Client: The target is 3-hydroxyacyl-[acyl-carrier-protein] dehydratase FabZ from Planctomycetota.

Target sequence: MRYRQLDKITELVPGSKLVATRTLRADEDYLLDHFPRFPVMPGVMMLEALHQAAIWMIRTGDRFESPLIVLHEAKSVKFGDFLTPGETLQITAELIKTDGSLITVKATAAKGDRTTVSARLVMKKQSTGDDARLGTDAYIRERIKKQFTELFGDQFSLDEASTTA

Starting binder: SEEKIKELAEELAEKEKKILAKYPPELSPEIFTVEQAEMIVRKYYEFAEENGLDPVEFAKQLV

Co-folded model of the target and the binder:
């Protein structure tokens, strides 16, 4: 994942809740390019942090079987504070409901007691549609599992991330 | 002023779209709106007022 927004997963209830941390570094590409005098985390990158948290929460609940988890709709997006380098967000994604392939997630990021961004994300589980001929879905599932292990394997194994708490 | 807040929000929204175009996460560009940018600008105004700074000059650093 090119723009990793989750540094560590600190709590995981597969498919139900994910809590992660994200510390803003001063040397991040988009800070150097676009905010050289007053570096702050871009609003779109805060939203991406919520988005990645929702994706990984859903992936663990699905035992990494869905090859695609796409954002269907973002509701009630609110920005409540900014983040400067050296500050750390706690990001929480919680399941609100499931409706077939649609998963509604409440996602928030906070520094201490101050919420920086919140949203309700409606995510959709999908297949690529090519699996029968190319094994594309199976290939993607294996890459997703490898990515989880590379990013978060020192906090949770694949077995822990696939087990109902 | 409200007019200045809205002006800064439009500039910030355009800047945020450029960030998405160059550093593409999996988000769609339309997810971030001028209305959301206005929320950010207002928080900068609030912070500046609480700390004895000029709100307009402080918030201009966003753009």
């Amino acid at each position: 994942m090119r723009y990793r927004q989750l540094d560590k997963i600190t709590e995981l209830v597969p498919g139900s809740k994910l809590v992660a941390t994200r510390t803003l570094r001063a040397d991040e590409d988009y800070l150097l390019d676009h905010f050289p005098r007053f570096p702050v985390m871009p609003g779109v990158m805060m939203l991406e942090a919520l988005h990645q948290a929702a994706i990984w929460m859903i992936r663990t609940g699905d035992r990494f079987e869905s090859p695609l988890i796409v954002l269907h709709e973002a509701k009630s997006v609110k920005f409540g504070d900014f983040l400067t380098p050296g500050e750390t967000l706690q990001i929480t994604a919680e399941l609100i409901k499931t409706d077939g392939s649609l998963i509604t997630v409440k996602a928030t990021a906070a520094k201490g007691d101050r919420t920086t961004v919140s949203a309700r994300l409606v995510m959709k589980k999908q297949s690529t549609g090519d699996d029968a001929r190319l094994g594309t879905d199976a290939y993607i599932r294996e890459r997703i599992k490898k990515q989880f292990t590379e990013l978060f394997g020192d906090q949770f194994s694949l077995d822990e991330a696939s087990t109902t708490a | 002023s409200e007019e200045k807040i809205k002006e800064l929000a439009e500039e910030l929204a355009e800047k945020e779209k450029k960030i998405l175009a160059k550093y593409p996460p999996e988000l769609s560009p339309e997810i971030f709106t001028v209305e959301q940018a206005e929320m950010i600008v207002r928080k900068y105004y609030e912070f500046a007022e609480e700390n004895g700074l000029d709100p307009v000059e402080f918030a201009k650093q966003l753009v």

All structures and binding changes here are computational predictions, unconfirmed by measurement.

What do E16Q and L20G do in the binder's first helix?

Consultant: E16 hydrogen-bonds to the backbone of target G43 and V44, and L20 rests against V44. The mutant is a poorer predicted binder, with no reliable placement. Losing the carboxylate, the leucine's packing or, through glycine, helix stability could each be responsible.

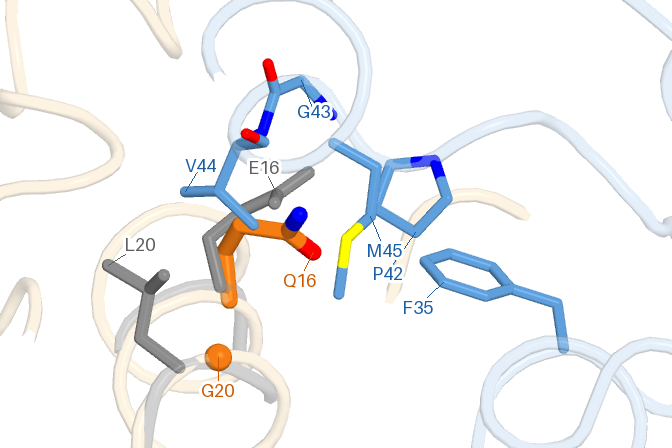
E16Q and L20G overlaid on the earlier pose near target P42, G43 and V44, with old side chains gray, new ones orange and target residues blue. In every panel, a dashed line is a polar contact in that particular model; some don't hold up in repeat predictions, and the text doesn't count them.

Client: And E26I with L27Q, in the binder's loop?

Consultant: E26 only grazes the target, while L27 lies against target L47, E48 and H51. The predicted effect is negative, and the pose is uncertain. Polar glutamine may suit that patch poorly, though E26I could contribute.

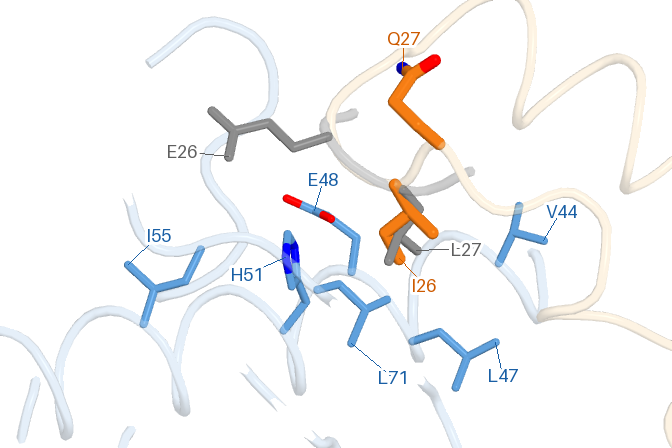
E26I and L27Q near target L47, E48, H51 and I55.

Client: What about L62M in the third helix?

Consultant: L62 just brushes target F35. The modelled interaction gets stronger. M62 packs against target F38 and V40, probably because its flexible side chain reaches this hydrophobic patch more easily. This becomes the parent sequence.

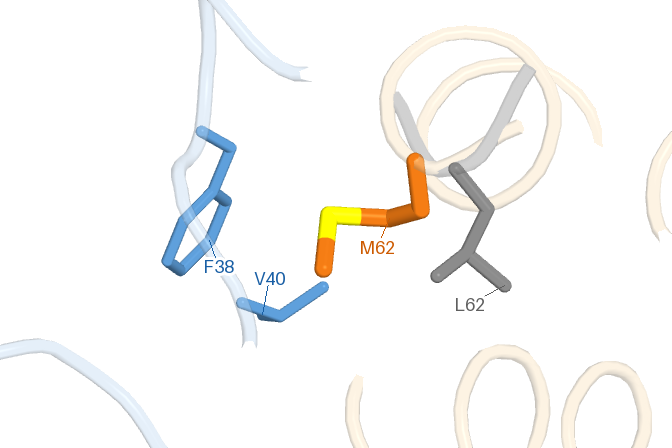
L62M beside target F38 and V40.

Client: Suppose we combine Y23F and L27F?

Consultant: Binder Y23 sits against target Y3, D29 and Y30 and hydrogen-bonds to D33; L27 meets L47, E48 and H51. The mutant ranks about level, so the parent stays. F23 keeps the packing without the hydrogen bond, and F27 additionally reaches target L71. Opposing effects might cancel.

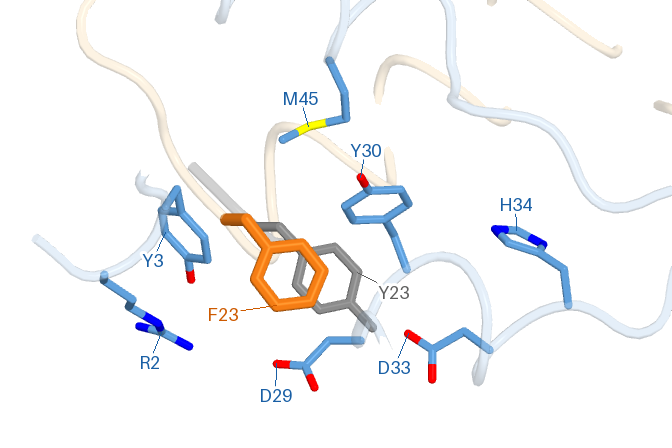
Y23F among target Y3, D29, Y30 and D33.

Client: How about L27V with Q36F?

Consultant: Beyond L27's loop contacts, this changes Q36, which lies in the second helix against target V77 and F79. It ranks worse. F36 spreads onto target G43, L47, K78 and V117, but V27 loses L47 while gaining a backbone hydrogen bond to E48. Binder K15 also loses its bond to target H34, so the new packing may come at a cost elsewhere.

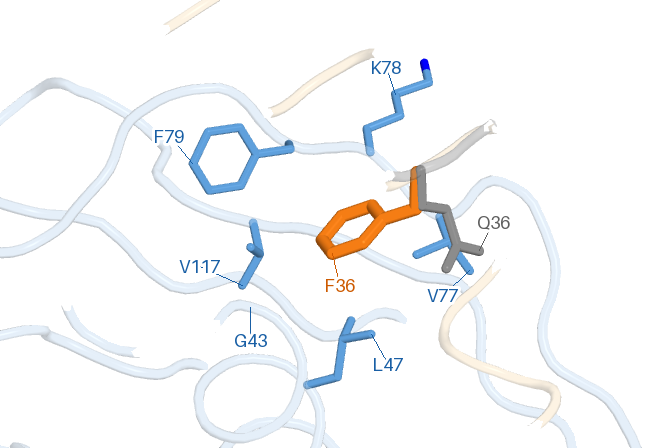
Q36F among target L47, V77, K78, F79 and V117.

Client: What happens with K43Q and Y44W?

Consultant: These second-helix residues touch target G80 and F82, respectively. The modelled interaction gets much weaker, and no dependable pose emerges. Tryptophan may be too bulky here, but the two mutations cannot be separated.

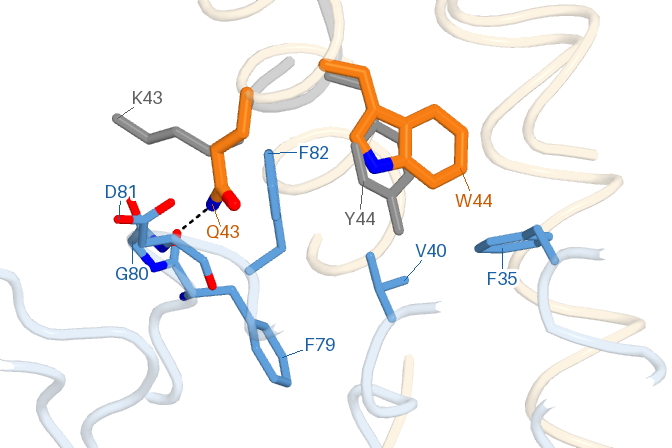
K43Q and Y44W near target F79, G80 and F82.

Client: And K15N?

Consultant: Binder K15 contacts target H34 and F35 and hydrogen-bonds to the H34 backbone. The predicted effect is neutral, and the parent is kept. N15 retains only the H34 packing, suggesting that the hydrogen bond is dispensable.

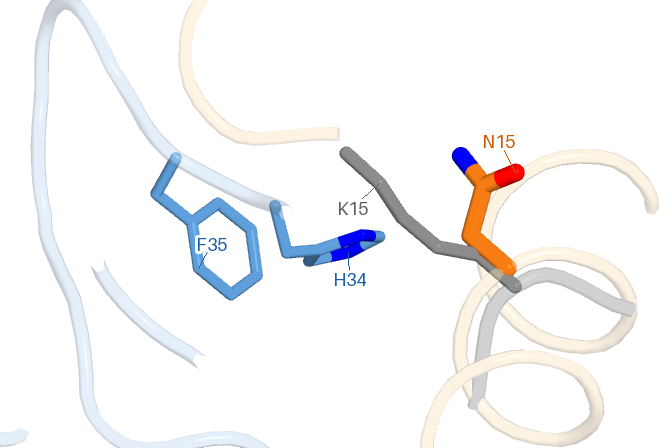
K15N beside target H34 and F35.

Client: What does M62W do?

Consultant: Binder M62 nestles against target F38 and V40. The mutant is a far poorer predicted binder and cannot be placed with confidence. A large, rigid indole probably does not fit where methionine can bend.

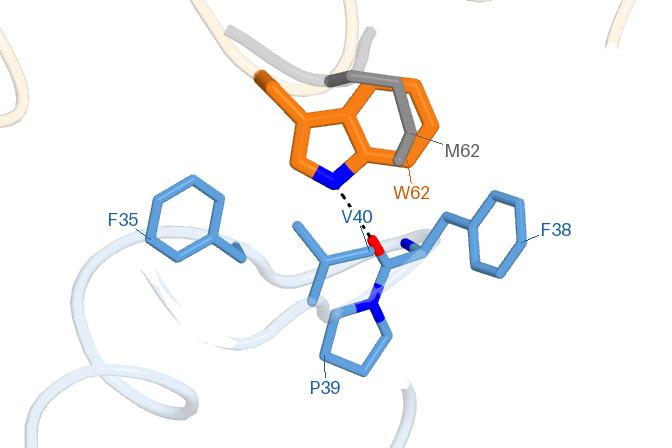
M62W near target F35, F38 and V40.

Client: What about A13V together with K43N?

Consultant: A13, in the first helix, has no consistent target contact, and K43 touches target G80. This mutant ranks far better and becomes the parent sequence. N43 keeps G80 and hydrogen-bonds to the backbone of target F79. V13 still makes no steady contact, though binder E16 gains a bond to target H34. A short amide may suit the exposed backbone, or valine may adjust the helix; neither mutation can take sole credit.

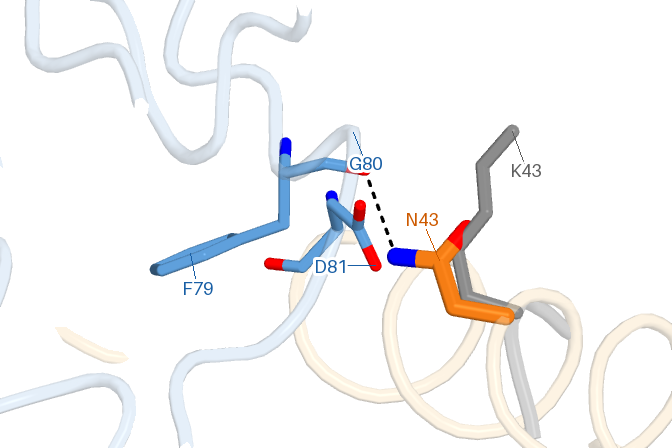
K43N beside target F79, G80 and D81.

Client: And Q36V with M62S?

Consultant: Q36 covers target V77 and F79, while M62 now contacts F35, F38 and V40. The predicted effect is strongly negative, leaving the pose unresolved. Both replacements are shorter, so either patch could lose its cover.

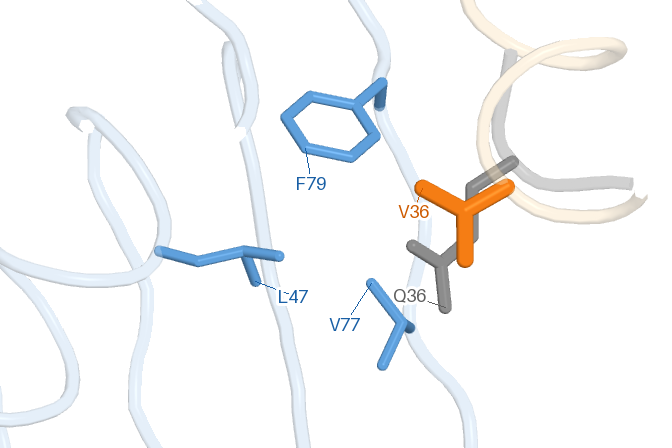
Q36V near target L47, V77 and F79.

Client: How does F32V fare in the loop?

Consultant: Binder F32 spans target G43, V44 and F79. The mutant ranks far worse. V32 reaches only F79 and the binder shifts, suggesting that the ring holds the pose by bridging these residues.

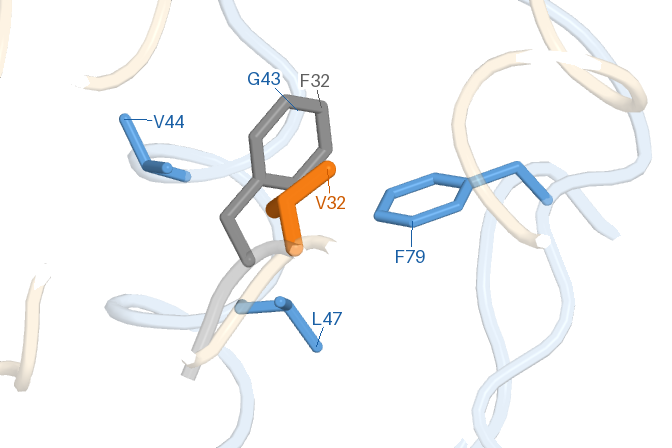
F32V among target G43, V44 and F79.

Client: What about P24A, also in the loop?

Consultant: P24 makes only glancing contact with target Y3. The modelled interaction gets much stronger, making this the parent sequence. A24 packs against target E48. Binder I19 gains target F35, P42 and V44 while giving up D33, and E16 loses H34. Removing proline's backbone constraint may let the first helix settle onto the hydrophobic surface.

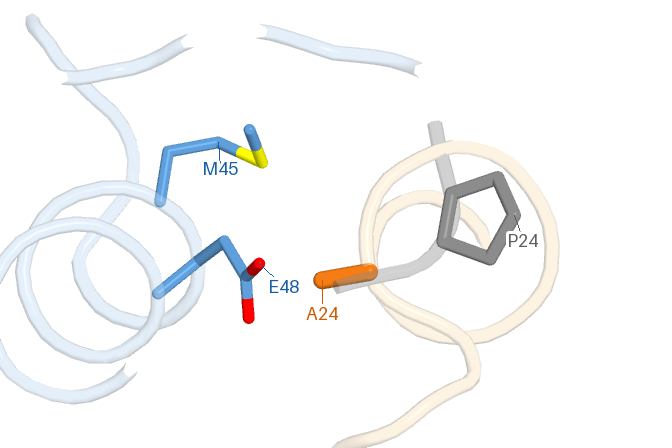
P24A near target M45 and E48, with the old binder overlaid on the new pose.

Client: What does L27F do alone?

Consultant: L27 still rests on target L47, E48 and H51. The mutant is a poorer predicted binder. F27 adds target L71, but binder I19 loses target F35, and binder Q61 loses target F38. The ring may nudge the binder out of position, a cost not evident alongside Y23F in the earlier parent.

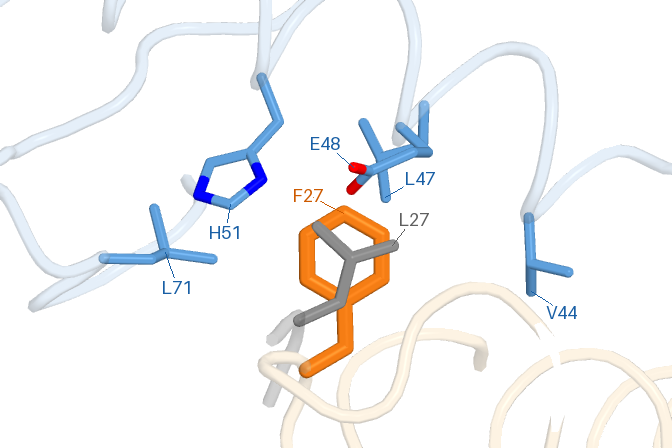
L27F among target L47, E48, H51 and L71.

Client: And E16R?

Consultant: Binder E16 packs against target P42 and V44 and hydrogen-bonds to the G43 and V44 backbone. The predicted effect is strongly negative. R16 keeps the packing but loses those bonds. Backbone NH groups at the start of a target helix likely favor a carboxylate, which arginine cannot mimic.

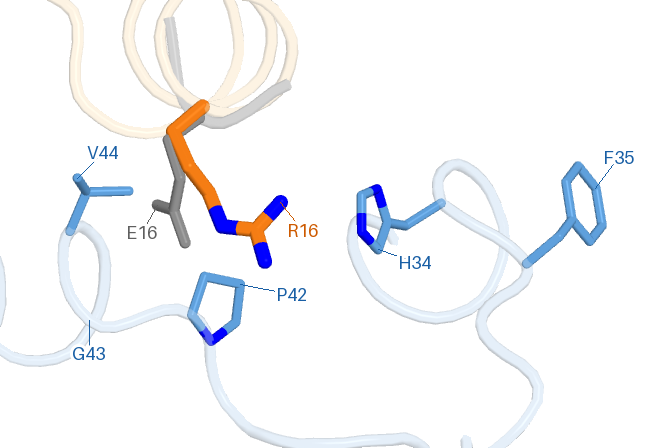
E16R beside target P42, G43 and V44.

Client: What about N43E?

Consultant: Binder N43 touches target G80 and bonds to the F79 backbone. The modelled interaction is essentially unchanged, so N43 stays. E43 trades that bond for a salt bridge with target R114, but sits near negatively charged D81. These effects may offset each other.

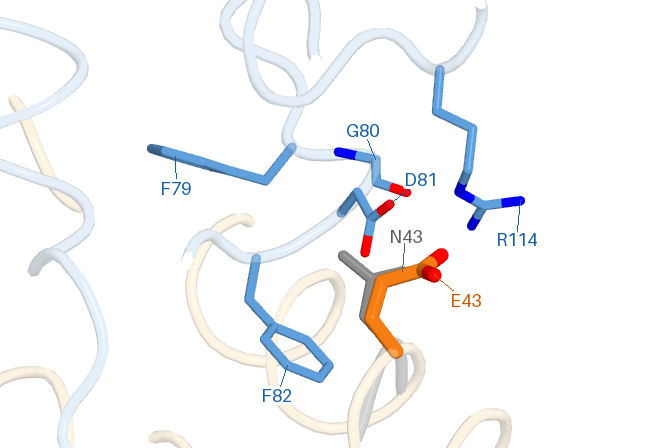
N43E among target F79, G80, D81 and R114.

Client: And Y23E with L27F?

Consultant: Y23 contacts target Y3, D29, Y30 and M45 and bonds to D33, while L27 holds its usual patch. The mutant ranks worse. E23 keeps only Y30 and M45, and F27 again reaches target L71. Glutamate seems ill-suited near two aspartates, but L27F alone also ranks worse, so Y23E's share is unclear.

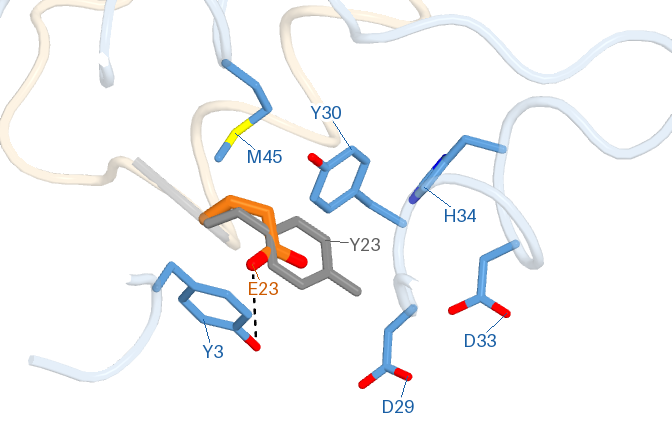
Y23E among target Y3, D29, Y30, D33 and M45.

Client: Which design comes out best overall?

Consultant: The one carrying A13V, P24A, K43N and L62M. It is a far better predicted binder than the start, with a confidently modelled interface.

Final sequence: SEEKIKELAEELVEKEKKILAKYAPELSPEIFTVEQAEMIVRNYYEFAEENGLDPVEFAKQMV

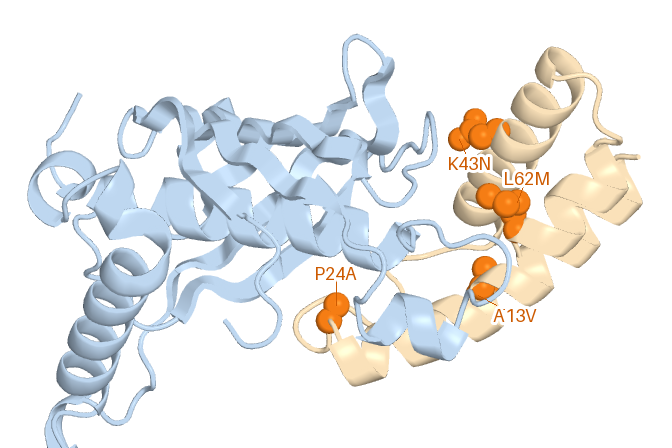
The final complex, with the target pale blue, the binder pale orange and the mutated side chains as orange spheres.

Client: So what does this target want from a binder?

Consultant: The predictions favor glutamate at binder position 16, facing the target's G43 and V44 backbone, and phenylalanine at 32, bridging those residues and F79. They also favor alanine over proline at 24, leucine at 27 against target L47, E48 and H51, and flexible methionine at 62 against F38 and V40.

Binder I19, L20, Y23, Q36 and Y44 supply further packing, though none is changed alone. Position 43 accepts asparagine or glutamate, with asparagine's gain seen only alongside V13, and position 15 tolerates asparagine.

The predictions argue against arginine at 16, valine at 32 and bulky rings at 27 or 62. Touching more of the target is not enough when a larger side chain disturbs the fit elsewhere.